# Side-chain swaps in a nanobody against a Bet v I family protein

The target is a Bet v I/Major latex protein domain-containing protein from rosids.

Target sequence: MALSGASNYKAETVEAEVEIKSNSGKLFKLISNQHHDVPKASSDNVHDVAVHEGDWETSGSVKLWKYTLDGNVETLKEKVEIDEANKLVSLTALEGSHVLEKYKSCKIIFQVTPKSEGGLVKITLGYQRLNENDPPPHKYLRFLVNVIQDIDAHLLKE

Starting nanobody, numbered sequentially along the chain: QVQLVESGGGMVQPGGSLRLSCAASGFSFRYYDMSWVRRAPGKGPEWVSTINYRGDSTSYAESVEGRFTISRDNAKNTLYLQMNSLKPEDTALYYCAKEGITIDPNEFDYWGQGTQVTVSS

Predicted starting complex, target first:
């Protein structure tokens, strides 16, 4: 039975799907519990990631990212949650230099679906705008697509 | 292991007050938005209130706004619901719920066992 009553949930979403050619299990592992390898795989985009609380592998750990988006070097502290059974990883923005200036909340969902060869990565970006006139975060979504494509290429080279 | 243990329920007359508590363990409570959800007899679950992880943003169902106050103490890993001016329609099993991993507002990662609130004359 669905949850009844008025929800204060006002998050909007934008989504993208990325076909990958690399092993979907390896890609999922890299984007869920091997985040220390992301700067190596996508060095033009992601410069550093550090564990702020927890560790690299435990669901609920908090990590601090440094990256370049639209020419700006940004930082973002995110809570990382992992659903291994569904190959789903969630990154929830906690503090940052740019993202939370435009959005009251921001959450990234990566869902990996294996195929006979490679797989599909669905990227969902859930957000709440601070101002109604601000655009959806399409630049951030494009950035995430680019990172996944870089990781895919990286894994194909070993 | 995530655990949410609700307490503070009981029987009260209309117009009375109760304060519910939810003791959280098994996760870093201070980084999670938390909600109260209730289930009245013969009905499905109903969202009551949400508080963000810092405790500085709250929201309420229209049916309880102005009467209920959600709060949290991150140092004690405890969520609270102060319920004032209680009405018979507030009778329900009240659950503490942890922010879900997905974006779907109807999905929570974990629910407690609930604490019963009964408002009757």
């Amino acid at each position: 039975m669905a949850l009844s009553g008025a929800s204060n949930y006002k998050a909007e979403t934008v989504e993208a799907e990325v076909e990958i050619k690399s092993n979907s299990g390896k890609l999922f592992k890299l984007i869920s519990n091997q985040h220390h390898d992301v700067p190596k795989a996508s060095s033009d985009n992601v410069h550093d990631v550090a564990v702020h609380e927890g560790d690299w592998e435990t669901s609920g750990s908090v990590k601090l990212w440094k990256y370049t988006l639209d020419g700006n070097v940004e930082t973002l502290k995110e809570k990382v949650e992992i659903d291994e059974a569904n190959k789903l990883v969630s990154l929830t923005a906690l503090e940052g230099s740019h993202v939370l200036e435009k959005y009251k909340s921001c959450k990234i969902i990566f869902q990996v679906t294996p195929k006979s060869e490679g797989g599909l990565v669905k990227i969902t970006l859930g957000y709440q705008r601070l101002n109604e006139n601000d655009p959806p975060p399409h630049k951030y979504l494009r950035f995430l697509v680019n990172v996944i494509q870089d990781i895919d290429a990286h894994l194909l080279k070993e | 292991q995530v655990q949410l243990v609700e307490s503070g329920g009981g029987m009260v007359q209309p117009g009375g007050s109760l304060r519910l508590s939810c003791a959280a363990s098994g996760f870093s409570f201070r980084y999670y938005d938390m909600s109260w959800v209730r289930r009245a007899p013969g009905k499905g679950p109903e969202w009551v209130s949400t508080i963000n992880y810092r405790g500085d943003s709250t929201s309420y169902a229209e049916s309880v706004e102005g009467r209920f106050t959600i709060s949290r103490d991150n140092a004690k890993n405890t969520l609270y619901l102060q319920m004032n001016s209680l009405k018979p329609e507030d009778t329900a099993l009240y659950y503490c719920a942890k922010e879900g991993i997905t974006i779907d507002p109807n999905e929570f990662d974990y629910w407690g066992q609930g604490t019963q609130v009964t408002v009757s004359s």

Every structure and outcome here reflects a computed view of the interface rather than a laboratory measurement.

## 1. Y53H

The CDR2 swap Y53H is predicted to weaken binding, so the starting design remains the incumbent. Like tyrosine, histidine rests against target Leu94 and hydrogen-bonds to its backbone, but its smaller, more polar ring may suit leucine less well. Elsewhere, binder Tyr32 loses its hydrogen bond to target Glu81.

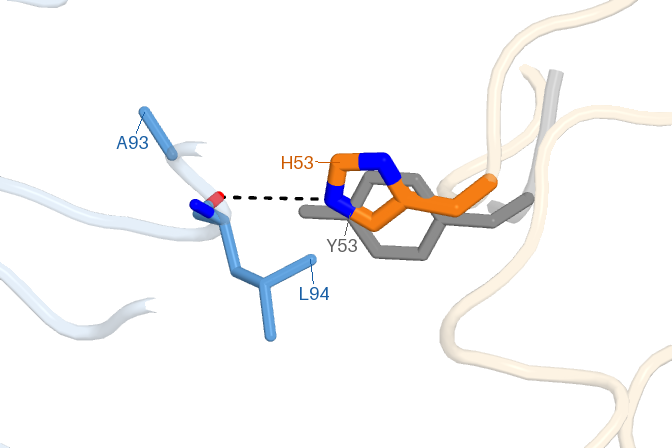
Y53H is shown beside target Ala93 and Leu94, with the old side chain gray, the new one orange and target residues blue. Throughout, dashed lines are the polar contacts of just the one model drawn; the text follows the consensus of the predictions, so the two can differ.

## 2. Y32L, I101L and N106H

Combining Y32L in CDR1 with I101L and N106H in CDR3 ranks far worse. In the incumbent, Tyr32 lies against target Lys79 and Glu81, Ile101 nestles among target Glu81, Ile82, Leu88 and Ser90, and Asn106 meets target Leu3. The variant cannot be placed reliably on the target, and no single swap can be blamed.

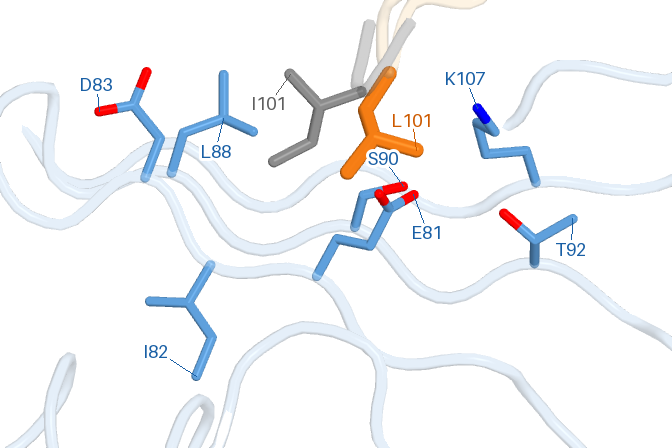
I101L is overlaid on the earlier pose near target Glu81, Ile82, Leu88 and Ser90.

## 3. Y53K and K98Y

With Y53K in CDR2 and K98Y in CDR3, predicted affinity falls sharply. The pair removes the ring that covers target Leu94 and the charge that pairs with target Glu81. Either loss could matter, but the modelled complex is too uncertain to show what the replacements do.

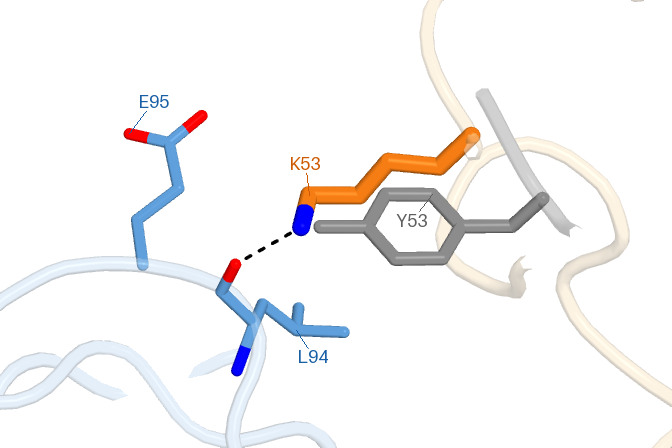
Y53K appears alongside target Leu94 and Glu95.

## 4. S57D, P105M and N106F

Together, S57D in CDR2 and P105M and N106F in CDR3 are predicted to strengthen binding, making this variant the incumbent. Where binder Ser57 only grazes target Lys104, aspartate lies against it and forms a salt bridge. Methionine keeps proline's contact with target Tyr9, while binder Phe106 extends beyond target Leu3 to Ala6 and Tyr9.

Binder Ile101 also reaches target Asp83, and binder Asp109 no longer sits near the like charge of target Glu81. Charge pairing and broader hydrophobic cover plausibly help, though their contributions cannot be separated.

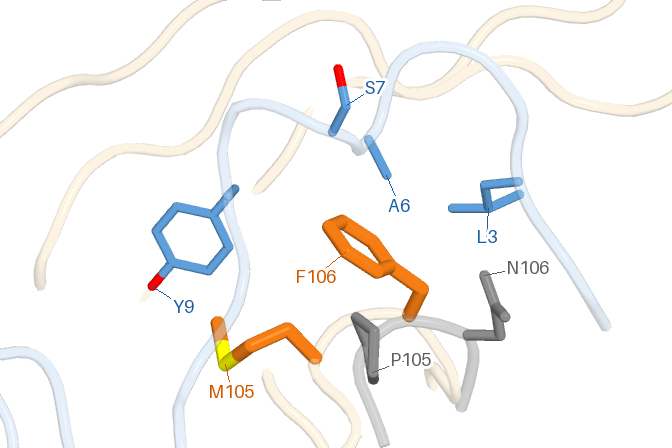
N106F and P105M are drawn with target Leu3, Ala6, Ser7 and Tyr9.

## 5. D33L

D33L, in CDR1, ranks worse than the incumbent. The aspartate has no stable target partner, and leucine merely brushes target Tyr9. The binder gains contacts through Ser59 and Thr102, while its Trp47 loses touch with target Gly5. These mixed changes do not clearly explain the decline.

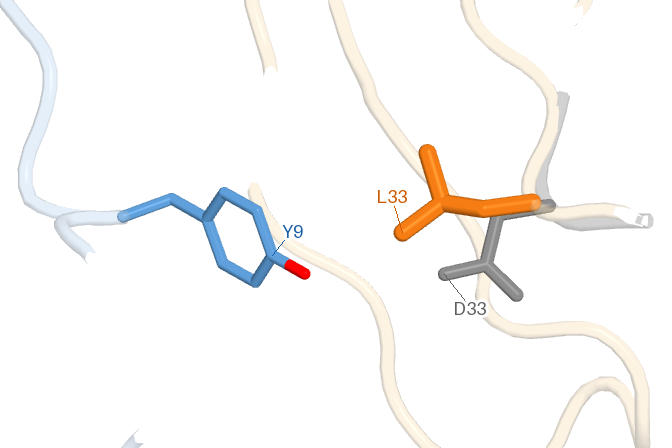
D33L is shown near target Tyr9.

## 6. F106L

Predicted affinity is essentially unchanged by F106L in CDR3, so phenylalanine stays. Leucine covers the same target residues, Leu3, Ala6 and Tyr9, while contacts elsewhere come and go. This patch appears to accept a sizeable hydrophobic side chain without requiring an aromatic ring.

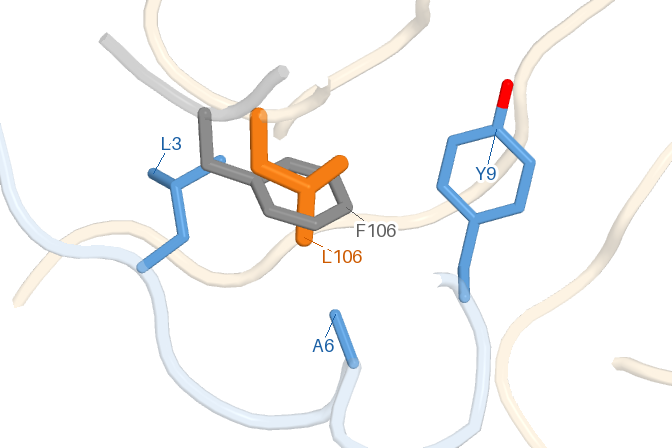
F106L appears among target Leu3, Ala6 and Tyr9.

## 7. D57W

The CDR2 swap D57W lowers predicted affinity. Tryptophan leans on target Lys104 and reaches target Leu130, but cannot replace aspartate's salt bridge. Hydrogen bonds from binder Arg54 and Tyr60 also disappear. Beside this lysine, an opposite charge seems more valuable than extra bulk.

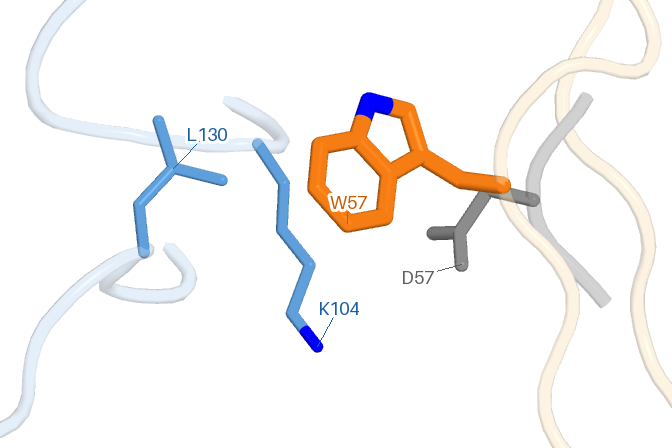
D57W is pictured with target Lys104 and Leu130.

## 8. Y31I, D57E and M105F

A variant carrying Y31I, D57E and M105F, one swap per CDR, ranks far worse. No dependable arrangement of the complex emerges. The incumbent's Tyr31 contacts target Glu53, Val62 and Leu94 and hydrogen-bonds to that glutamate, which an isoleucine side chain cannot do. That loss is a reasonable suspect, although a longer acid beside target Lys104 or a rigid ring beside target Tyr9 could contribute.

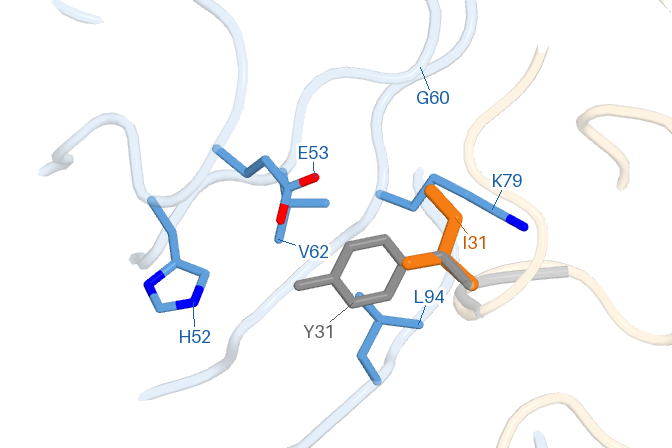
Y31I is superimposed on the earlier pose beside target Glu53, Val62, Lys79 and Leu94.

## 9. Y32Q

On its own, Y32Q in CDR1 is predicted to weaken binding. Glutamine hydrogen-bonds to target Lys79 but gives up tyrosine's packing and its hydrogen bond to target Glu81. Binder Glu99 also loses its salt bridges to target Lys79 and Lys107, suggesting that the ring helps organize this charged neighbourhood.

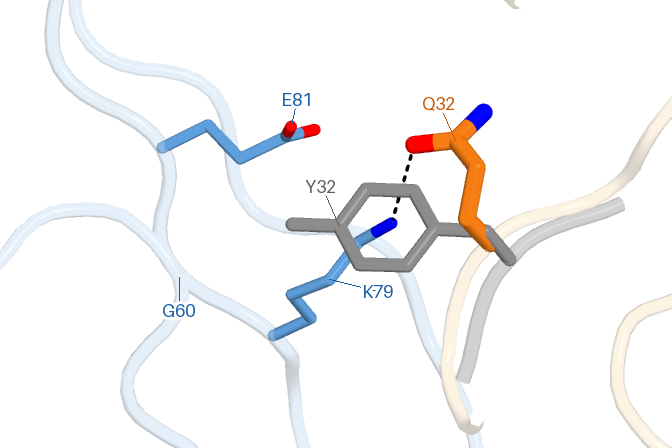
Y32Q is shown with target Gly60, Lys79 and Glu81.

## 10. Y53F

Predicted affinity rises with Y53F in CDR2, and the swap is carried forward. Phenylalanine stays against target Leu94 while giving up the hydrogen bond to its backbone. Histidine keeps that bond yet ranks worse, so a nonpolar ring seems to matter more. A hydrogen bond does not always repay the cost of removing a polar group from water.

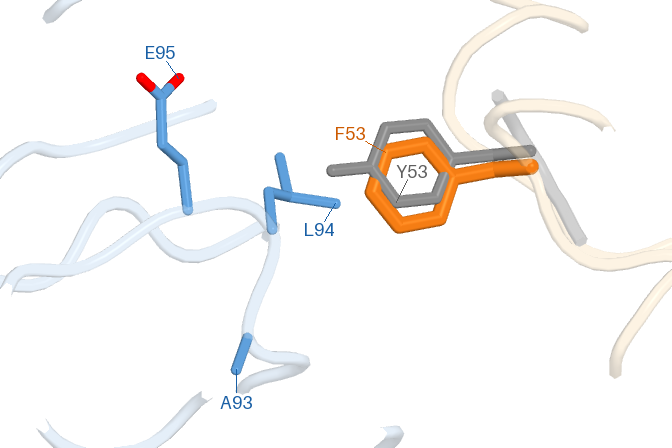
Y53F appears next to target Ala93, Leu94 and Glu95.

## 11. R54E

Reversing a CDR2 charge with R54E is predicted to weaken binding greatly. Arginine donates a hydrogen bond to the backbone of target Leu94, whereas glutamate cannot and scarcely reaches that residue. The losses spread: binder Trp47 gives up contacts with target Leu3 and Ser4, and binder Asp57 stops packing against target Lys104.

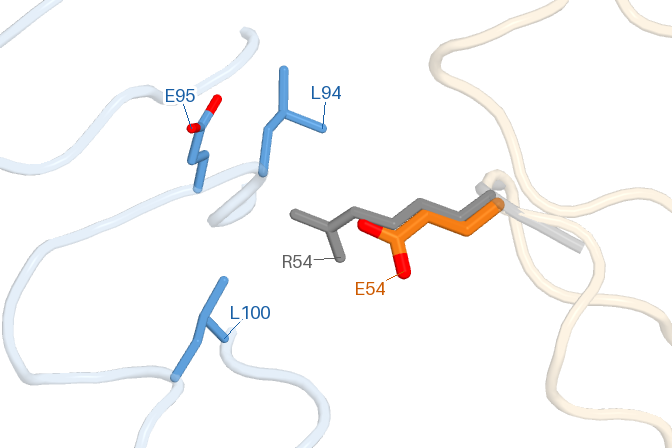
R54E is drawn beside target Leu94, Glu95 and Leu100.

## 12. G100E

G100E, in CDR3, ranks far below the incumbent. Glycine's backbone hydrogen-bonds to target Lys107, while glutamate instead brings a negative charge close to target Glu81. The nanobody shifts, and its Ile101 loses a backbone hydrogen bond to target Ser90. Repulsion and crowding are both plausible causes.

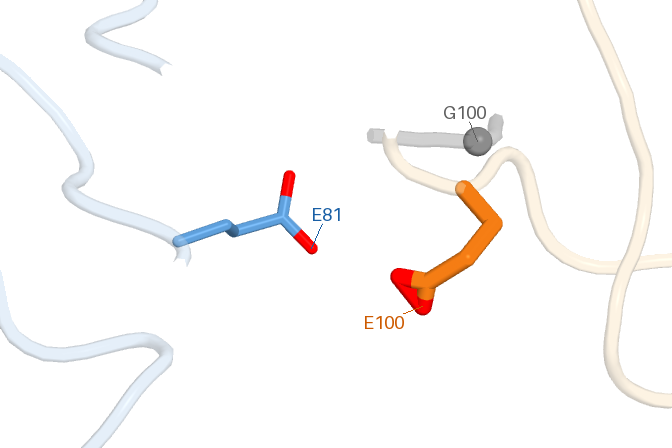
G100E is pictured with target Glu81.

## 13. T50E, R54L and I101L

Predicted affinity drops steeply when T50E and R54L in CDR2 accompany I101L in CDR3. The swaps add charge at a position without a consistent target contact, remove arginine's bond to target Leu94, and alter the branching beside target Leu88 and Ser90. The resulting geometry is unreliable. I101L also appears in variant 2, but neither variant isolates its effect.

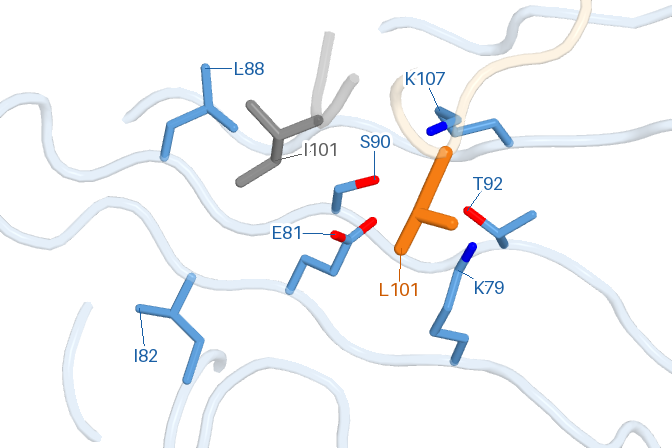
I101L is laid onto the earlier pose among target Glu81, Ile82, Leu88 and Ser90.

## 14. T102G and M105P

The CDR3 pair T102G and M105P ranks better and becomes part of the incumbent. Threonine only skims target Lys107 and Ile109, whereas glycine makes a backbone hydrogen bond to that lysine. The restored proline meets target Tyr9, as methionine does. Glycine's freedom and proline's rigidity may together favor a useful loop shape, but neither earns the credit alone.

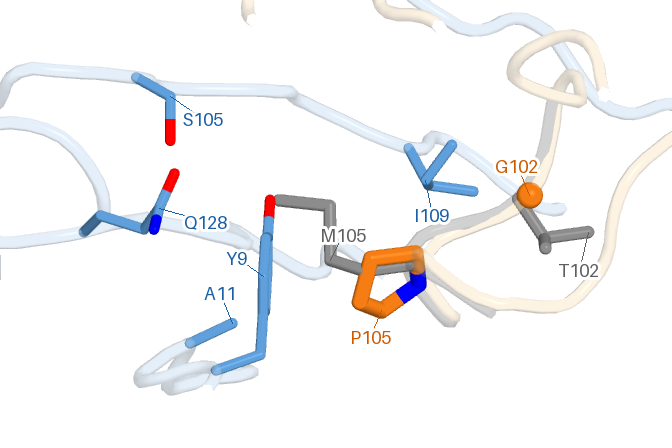
M105P and T102G are shown with target Tyr9, Ala11 and Ile109.

## 15. F53L, P105R and F106D

F53L in CDR2, joined by P105R and F106D in CDR3, is predicted to weaken binding severely. The binder loses its ring against target Leu94, and charges replace the nonpolar side chains facing target Leu3, Ala6 and Tyr9. Burying those charges would probably be costly, though there is no trustworthy structure to confirm it.

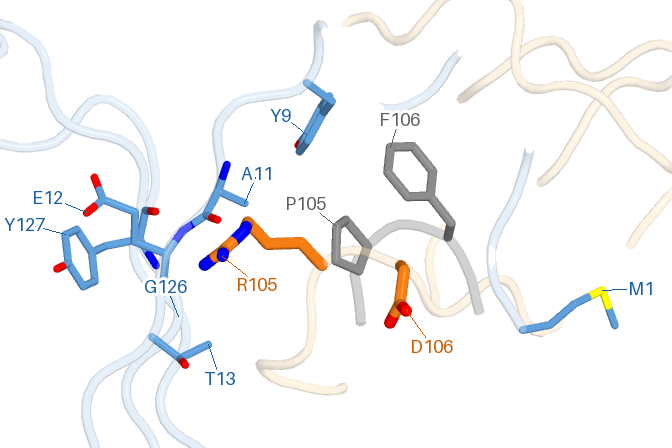
F106D and P105R are overlaid on the earlier pose near target Met1, Tyr9, Ala11 and Glu12.

## 16. G102Y, D104I and F108H

With G102Y, D104I and F108H, all in CDR3, predicted affinity falls. Tyrosine gains contact with target Leu88 but lacks glycine's backbone bond to target Lys107. Binder position 104 has no lasting partner either way, and histidine loses phenylalanine's faint contact with target Leu3. The missing bond may matter, as may changes within the loop.

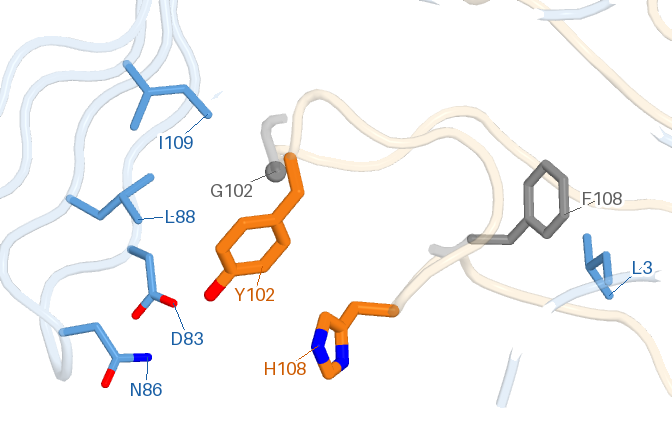
G102Y and F108H appear with target Leu3, Asp83, Leu88 and Ile109.

## 17. F53E and R54I

The adjacent CDR2 swaps F53E and R54I rank worse, leaving the incumbent in place. Binder Glu53 still touches target Leu94 and hydrogen-bonds to the backbone of target Glu95. Isoleucine rests against that same target glutamate but loses arginine's bond to target Leu94. The new contacts apparently do not compensate for the ring and the arginine.

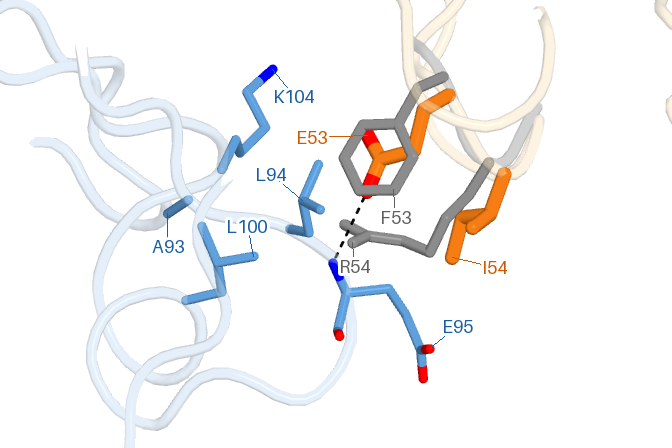
F53E and R54I are drawn near target Leu94, Glu95, Leu100 and Lys104.

## The resulting design and the target's preferences

Variant 14 is the best overall and ranks far above the start, with a confidently predicted interface. It carries Y53F, S57D, T102G and N106F, with proline restored at position 105.

Final sequence: QVQLVESGGGMVQPGGSLRLSCAASGFSFRYYDMSWVRRAPGKGPEWVSTINFRGDDTSYAESVEGRFTISRDNAKNTLYLQMNSLKPEDTALYYCAKEGIGIDPFEFDYWGQGTQVTVSS

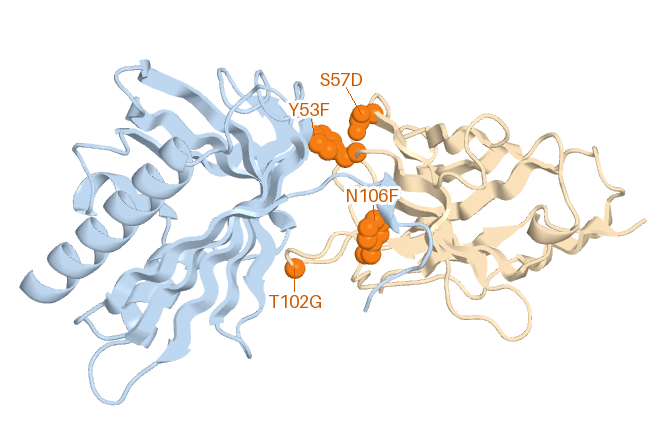
The whole final complex shows the target in pale blue and the binder in pale orange, with side chains that differ from the start as orange spheres.

In CDR1, the predictions favor keeping Arg30 and Tyr31 against target Glu53, and Tyr32 across target Lys79 and Glu81. In CDR2, they favor a nonpolar ring at 53 and a hydrogen-bonding arginine at 54 beside target Leu94, plus aspartate at 57 opposite target Lys104.

The preferred CDR3 pairs Glu99 with target Lys79 and Lys107, has glycines at 100 and 102 making backbone bonds, and lays Ile101 and Ile103 against the target's strands. Binder Pro105 and a hydrophobic residue at 106, either phenylalanine or leucine, cover the target's N-terminal segment alongside framework Pro45 and Trp47.

The predictions argue against acids at binder positions 54 and 100, against trading the salt bridge at 57 for bulk, and against smaller polar replacements at 32 and 53. Charges at 105 and 106 also look risky, although that evidence comes only from combined swaps.